Scientist: The target is an HPt domain-containing protein from Gammaproteobacteria: MSENNVLSATTFISKRLEMKDRDGINWLIDLFINELPNYQTDLQQALTAGDGEALFLAAHKFKGSCSNLGAVSMVALCKRLEVLGRASDLEPAAIVMKNELLKEITLLKEALEQEKQQELI

The starting antibody Fv, numbered sequentially along each chain, is: VH: EVQLVQSGAEVKKPGESLKISCKGSGYTSTTYLIGWVRQMPGKGLEWMGIIYPGSSSKRYSPSFQGQVTISADKSITTAYLQWSSLKASDTAMYYCARAPDILLLIFDYWGQGTLVTVSS VL: DIVMTQTPLSSPVTLGQPASISCRSSQSVLGLFGDTSLSWLQQRPGQPPRLLIYKASNRASGVPDRFSGSGAGTDFTLKISRVEAEDVGVYYCMQNFPTTVTFGGGTKVEIK

Backbone model:
């Protein structure tokens, strides 16, 4: 399992080459980075409310955005949260979020920032 | 129930300024964006731009860059489209639409439209 | 810029008969993970646009199952299996990834 592969370069690079809009792609990266706290808050609010369906929906939405960006490690985390939310297994979900979510968000943010800077070179 | 309610129809003269609004309700606005779309009389749809109200980050279609200003007030879940100096060619119906995700600009809910008529 | 070309421009159809609308993009809108950034909108006379289909084949909430979307790459189709009077209007395809939104020119569906 490629747990260290945070961002799929082939998906992201292919889209940049096809679109020829590097400024637009960097704009999307910045917008997504700025929204990471909101995705985290939505997941935490679902847990605090004890609402497994809300957790599933929040994880599903975050997964969709991460898939389009090629954020394969975060997609895997979101899939696990979806399953736990659908089953209303909220104690295991809280452990996953406590132990893994912030680390994965940090790694994703760092990978995206690095991708922006490689484009400038 | 998700709703986007736009400000009422406007009749203006060339050279006048105008700011129209789009107020959202019935949803939490944590990651939703608002797009603006023009439809000239008898014509198709044209994307003008998009804004994330949470940070006021925005992007314009190249055809509309410098022609209009898109803005938002997140405290009242409202987006705006503004002209500093209207032209007769700005006569059109203007729609706002909600996009659920920054990487999925799928317009799932639309406002009722604001008719702007610019004539001497 | 991606150009979206719709055919036909007008589709007069007898009530209860099928209608088929084509949309062609100038570039592929298919991503590596199979996500397709193509939507179909309906605009009834005097009304705002309404989302019918997203990601090429997914019906939006509340859309009747007589509407279906298909296609991949550059060629997409919206089908109405049995046209009803309420289906009169203009249909638009739309691409929306990653940085711009573009619409097809529209196809008018009307009862003959």
């Amino acid at each position: 399992m490629s747990e260290n592969n945070v961002l799929s370069a082939t998906t992201f690079i292919s889209k940049r080459l096809e679109m020829k809009d590097r400024d637009g792609i960097n704009w999307l990266i910045d917008l997504f980075i700025n929204e990471l706290p909101n995705y985290q808050t939505d997941l935490q609010q679902a847990l605090t409310a004890g609402d497994g369906e809300a957790l599933f929906l929040a994880a599903h939405k975050f997964k969709g955005s991460c898939s389009n960006l090629g954020a394969v490690s975060m997609v895997a985390l979101c899939k696990r949260l979806e399953v736990l939310g659908r089953a209303s297994d909220l104690e295991p979900a809280a452990i996953v979020m406590k132990n893994e979510l912030l680390k994965e968000i940090t790694l994703l943010k760092e990978a995206l920032e690095q991708e922006k800077q490689q484009e400038l070179i | 129930e998700v709703q986007l309610v736009q400000s009422g129809a406007e009749v203006k003269k060339p050279g006048e300024s105008l700011k129209i609004s789009c107020k959202g309700s019935g949803y939490t606005s944590t990651t939703y964006l608002i797009g603006w779309v023009r439809q000239m009389p008898g014509k198709g749809l044209e994307w003008m731009g998009i804004i994330y109200p949470g940070s006021s980050s925005k992007r314009y279609s190249p055809s509309f860059q410098g022609q209009v200003t898109i803005s938002a007030d997140k405290s009242i879940t409202t987006a705006y489209l503004q002209w500093s100096s209207l032209k007769a060619s700005d006569t059109a119906m203007y729609y706002c639409a909600r996009a659920p995700d920054i990487l999925l600009l799928i317009f799932d809910y639309w406002g009722q439209g604001t008719l702007v008529t610019v004539s001497s | 810029d991606i150009v979206m070309t719709q055919t036909p421009l007008s589709s007069p159809v007898t009530l209860g008969q099928p209608a088929s609308i084509s949309c062609r993009s100038s570039q592929s809108v298919l991503g590596l993970f199979g996500d397709t950034s193509l939507s179909w909108l309906q605009q009834r006379p005097g009304q705002p646009p309404r989302l019918l289909i997203y990601k090429a084949s997914n019906r939006a909430s509340g859309v009747p199952d007589r509407f279906s979307g298909s296609g991949a790459g550059t060629d997409f189709t919206l089908k109405i299996s049995r046209v009803e009077a309420e289906d009169v209007g203009v249909y638009y395809c739309m691409q929306n990834f990653p940085t711009t939104v573009t619409f097809g020119g529209g196809t008018k569906v009307e009862i003959k």

Colleague: Every structure here, and every rise, fall or lack of change in binding, is computed rather than measured.

Scientist: What does light-chain F33L do?

Colleague: Computed binding stays level, so the start remains the incumbent. The CDR-L1 phenylalanine only grazes target S67 and G70, which suggests little to lose, though the leucine's placement is uncertain.

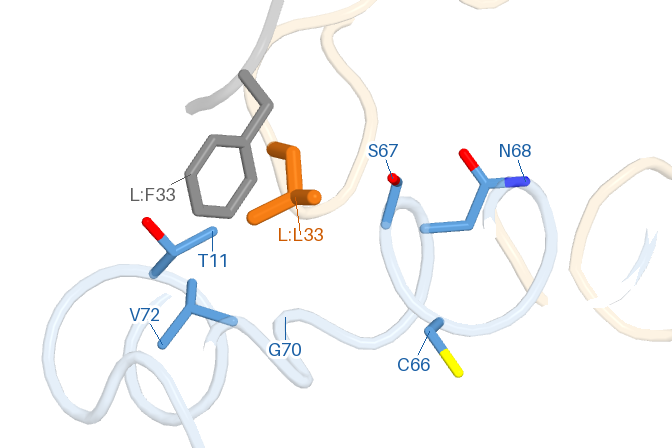
Light-chain F33L near target S67 and G70, with the old side chain gray, the new one orange and target residues blue. Each close-up shows one of several predicted models, with close polar atoms joined by dashes; the description keeps to bonds found in a majority of the models.

Scientist: And heavy-chain T31S, in CDR-H1?

Colleague: Computed binding is essentially unchanged, and threonine stays. It rests against target Y39 and hydrogen-bonds to target K61. Serine keeps the hydroxyl and drops a methyl, but its contacts cannot be assigned reliably.

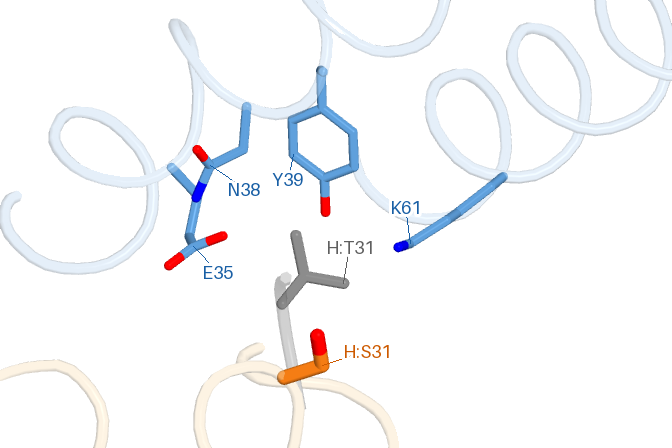
Heavy-chain T31S beside target Y39 and K61.

Scientist: What about heavy-chain S55T+R59Y with light-chain P98K?

Colleague: Computed binding goes down, so none is kept. Heavy-chain R59 forms a salt bridge with target D21 and lies against target W27, while the other two original residues hardly reach the target. Losing that charge pair may hurt, but the substitutions come together and none is placed with confidence.

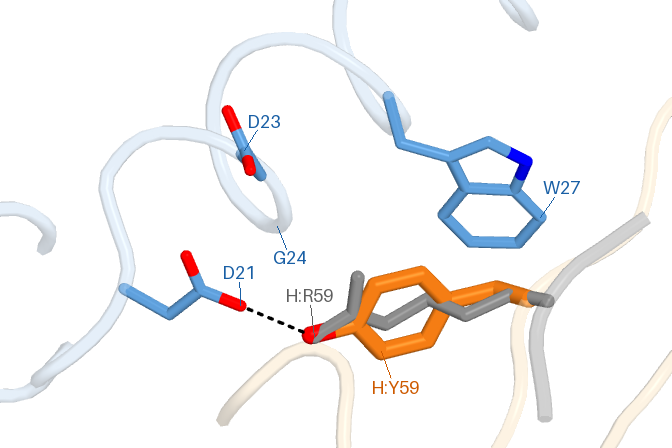
Heavy-chain R59Y beside target D21 and W27.

Scientist: How does heavy-chain L103I fare?

Colleague: Computed binding goes up, and this variant becomes the incumbent. The CDR-H3 leucine touches target L28, S65, N68 and L69, and isoleucine trades L69 for F32 in this model. Branching nearer the backbone may fit this largely hydrophobic patch better. Elsewhere, light-chain F33 settles against target S67, and heavy-chain Y52 loses its packing with target E35.

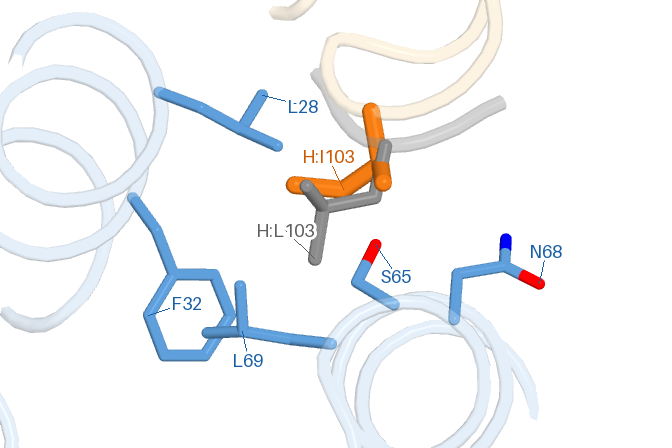
Heavy-chain L103I among target L28, F32, S65, N68 and L69.

Scientist: What happens with heavy-chain T31R?

Colleague: Computed binding goes up sharply, and arginine is carried forward. In the incumbent's model, threonine just hydrogen-bonds to target E35. Arginine lies along target E35 and N38 and forms salt bridges with both E35 and D42, which apparently outweighs the like charge of target K61 nearby. Heavy-chain I102 also gains contact with target F32.

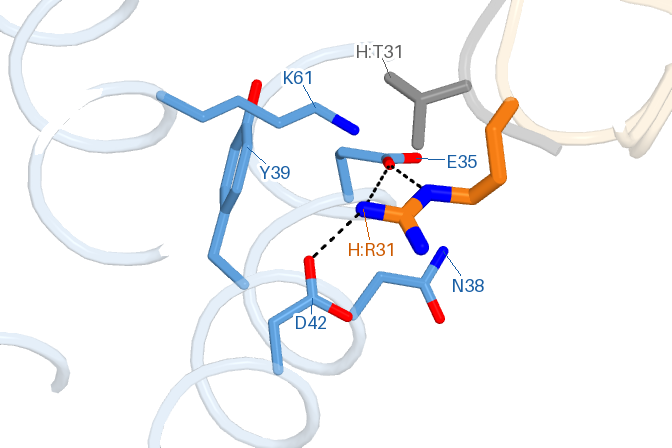
Heavy-chain T31R with target E35, N38, D42 and K61.

Scientist: And light-chain T99N, in CDR-L3?

Colleague: There is no real change in computed binding, so threonine remains. Its packing against target M19, G24 and L28 gives way to a hydrogen bond with the G24 backbone and contact with target W27, while light-chain L32 picks up target K15. The exchange looks roughly even.

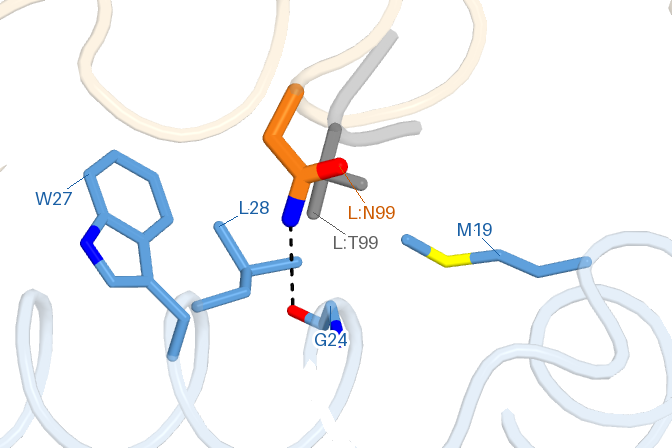
Light-chain T99N among target M19, G24, W27 and L28.

Scientist: What does heavy-chain R31K do?

Colleague: It sends computed binding far down, and arginine stays. Lysine keeps the salt bridge to target D42 but loses target E35 and N38, and a new backbone hydrogen bond between heavy-chain P100 and target K61 does not compensate. Charge alone seems insufficient: arginine's broad guanidinium group probably helps it span both acids.

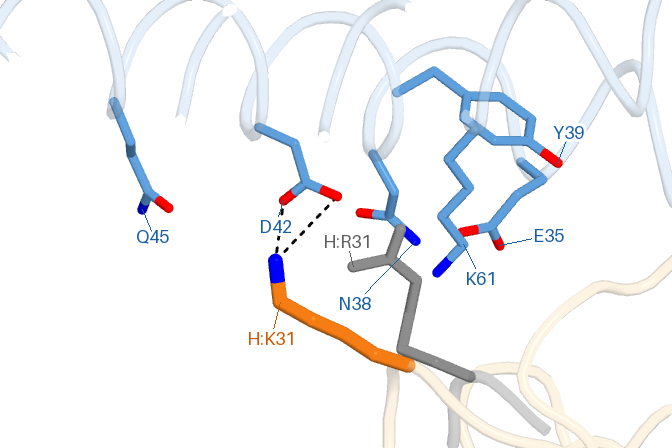
Heavy-chain R31K with target E35, N38 and D42.

Scientist: And heavy-chain R31S?

Colleague: Computed binding again goes down steeply, so the incumbent holds. Serine merely brushes target K61 and cannot form either salt bridge. The effect seems to spread to CDR-H3, where heavy-chain D101 loses its hydrogen bond to target S65 and heavy-chain I103 loses target F32. Light-chain F33 exchanges target V72 for G70.

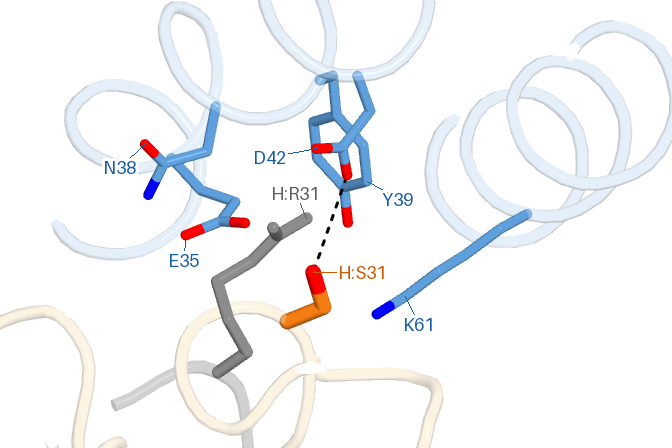
Heavy-chain R31S with target E35, D42 and K61.

Scientist: How about light-chain P98D?

Colleague: Computed binding goes down, and proline is retained. It touches target K15 and M19, whereas aspartate keeps only M19, and heavy-chain S57 loses contact with target W27. Proline's rigidity may help shape CDR-L3, or a charge may sit poorly against methionine.

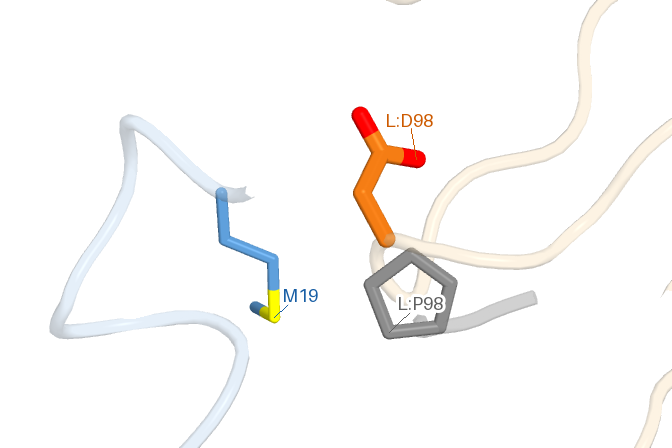
Light-chain P98D near target M19, with the old binder laid onto the new pose.

Scientist: What comes of heavy-chain D101Y+I103L with light-chain L32V?

Colleague: Computed binding goes down a long way, and all are discarded. In the incumbent, heavy-chain D101 hydrogen-bonds to target S65 and N68, heavy-chain I103 sits in the hydrophobic patch, and light-chain L32 touches target S8 and T11. The replacements have no dependable pose. Leucine already ranks below isoleucine at heavy-chain 103, but each substitution's share here is unknown.

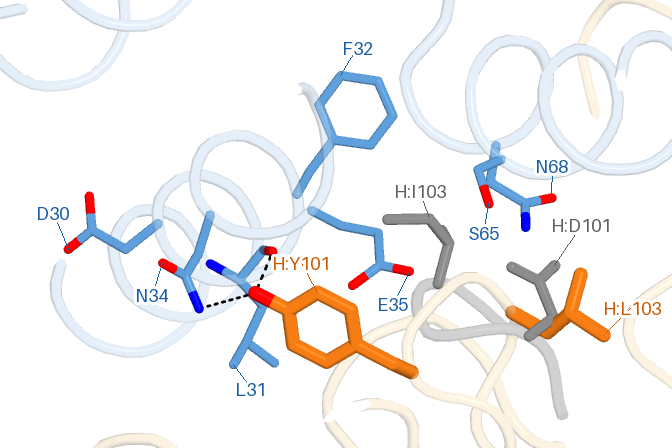
Heavy-chain D101Y+I103L near target F32, S65 and N68.

Scientist: And light-chain F33W?

Colleague: Computed binding holds steady, so phenylalanine stays. Tryptophan keeps the contacts with target S67 and V72, adds G70 and hydrogen-bonds to the S67 backbone, while light-chain T99 loses target M19. The added contacts bring no evident benefit, and with leucine also neutral, this position seems tolerant.

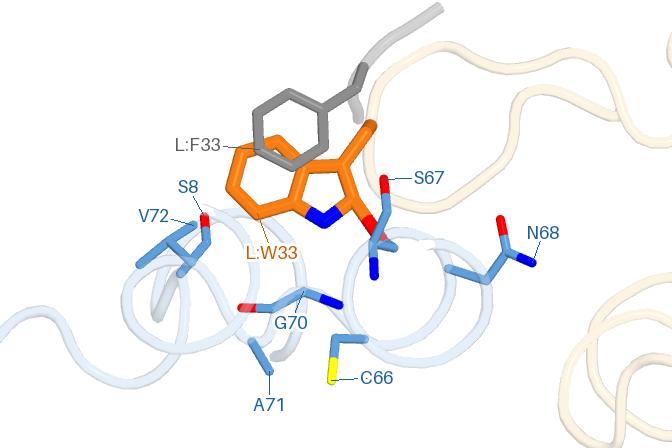
Light-chain F33W near target S67, G70 and V72, with the old binder laid onto the new pose.

Scientist: What about heavy-chain S55F, in CDR-H2?

Colleague: Computed binding goes up, making this the incumbent. Serine has no lasting contact, whereas phenylalanine lies against target L31, N34 and E35, plausibly covering helix surface that serine leaves exposed. Light-chain P98 also gains target I25, and light-chain T99 loses target M19.

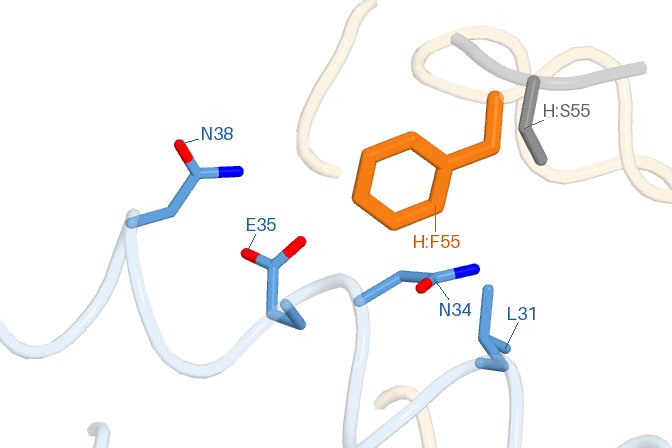
Heavy-chain S55F beside target L31, N34 and E35.

Scientist: What does heavy-chain R31S do in this background?

Colleague: Computed binding goes down, and arginine is kept. The salt bridges to target E35 and D42 and the packing against N38 give way to a glancing touch on target K61. Some light-chain contacts shift, including a new backbone hydrogen bond between light-chain L30 and target K15, but they do not make up the loss.

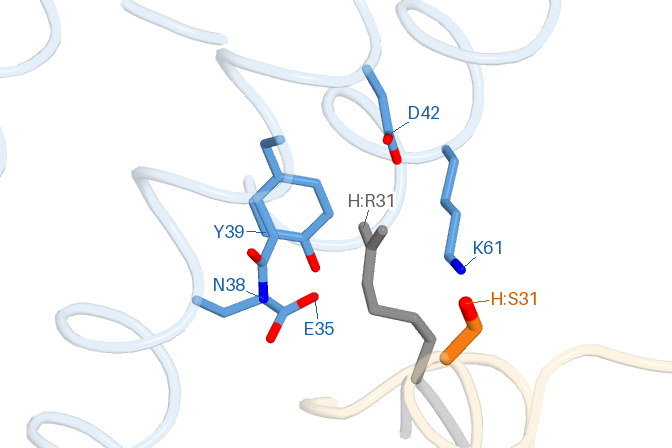
Heavy-chain R31S near target E35, N38, D42 and K61.

Scientist: How does heavy-chain S57Y with light-chain P98Y+T99Y fare?

Colleague: Together they take computed binding down, leaving the incumbent in place. Heavy-chain Y57 extends beyond target W27 to D30 and L31 and hydrogen-bonds to N34. Light-chain Y98 swaps target M19 and I25 for L28. Light-chain Y99 keeps target W27 and L28 and adds M19, G24, I25 and a hydrogen bond to D21. These richer contacts do not explain the decline, though crowding or the loss of proline might.

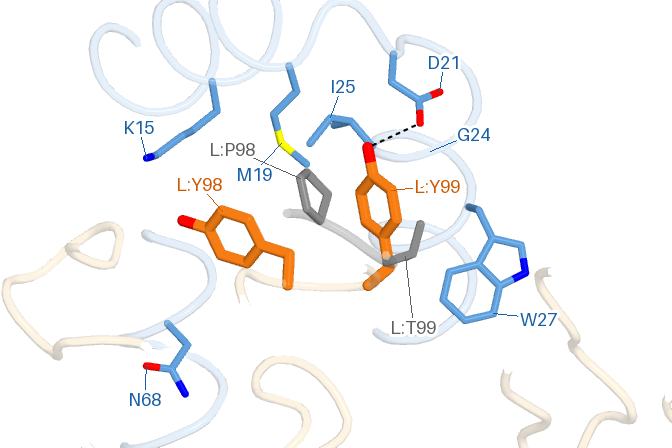
Light-chain P98Y+T99Y near target M19, D21, G24, I25 and W27.

Scientist: And heavy-chain S57M+L105W with light-chain N96I?

Colleague: Computed binding goes up, and all three are kept. Heavy-chain M57 retains serine's contact with target W27 and adds D30 and L31. Heavy-chain W105 also reaches target W27, where leucine has no stable contact. Neither residue at light-chain 96 engages the target consistently. Fuller packing around target W27 is a plausible reason, but no substitution can be credited alone.

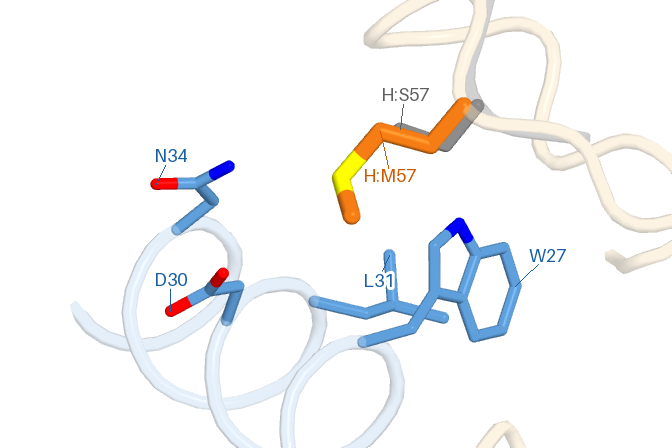
Heavy-chain S57M beside target W27, D30 and L31.

Scientist: Which variant is best overall?

Colleague: That last one, carrying heavy-chain T31R+S55F+S57M+L103I+L105W and light-chain N96I. Its computed binding is far above the start's, and its interface is predicted with confidence. Its sequence is: VH: EVQLVQSGAEVKKPGESLKISCKGSGYTSTRYLIGWVRQMPGKGLEWMGIIYPGFSMKRYSPSFQGQVTISADKSITTAYLQWSSLKASDTAMYYCARAPDIILWIFDYWGQGTLVTVSS VL: DIVMTQTPLSSPVTLGQPASISCRSSQSVLGLFGDTSLSWLQQRPGQPPRLLIYKASNRASGVPDRFSGSGAGTDFTLKISRVEAEDVGVYYCMQIFPTTVTFGGGTKVEIK

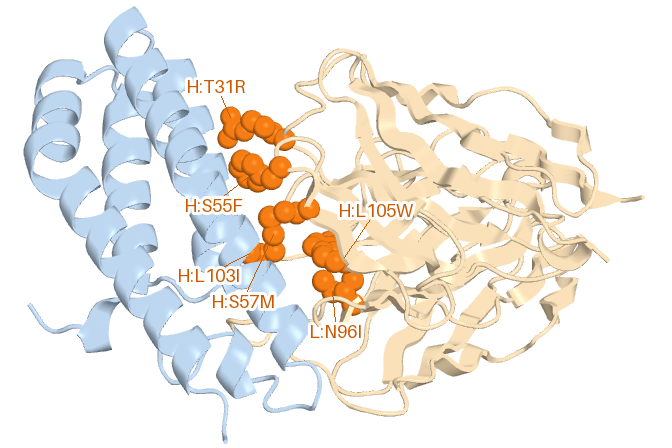
The final complex, with the target pale blue, the binder pale orange and side chains that differ from the start as orange spheres.

Scientist: So what does this target want from a binder?

Colleague: The predictions favor an interface led by the heavy chain, with arginine at heavy-chain 31 bridging target E35 and D42. They prefer isoleucine at heavy-chain 103 against target L28, F32 and L69, and phenylalanine at heavy-chain 55 over target L31, N34 and E35. Large nonpolar side chains at heavy-chain 57 and 105 around target W27 are supported only as a set with light-chain I96.

They also favor keeping heavy-chain R59 paired with target D21 and heavy-chain D101 with target S65 and N68, though that evidence comes from combined substitutions. Light-chain 33 and 99 tolerate the single substitutions tried. The predictions argue against lysine or serine in place of heavy-chain R31, aspartate at light-chain 98, and tyrosines together at heavy-chain 57 and light-chain 98 and 99.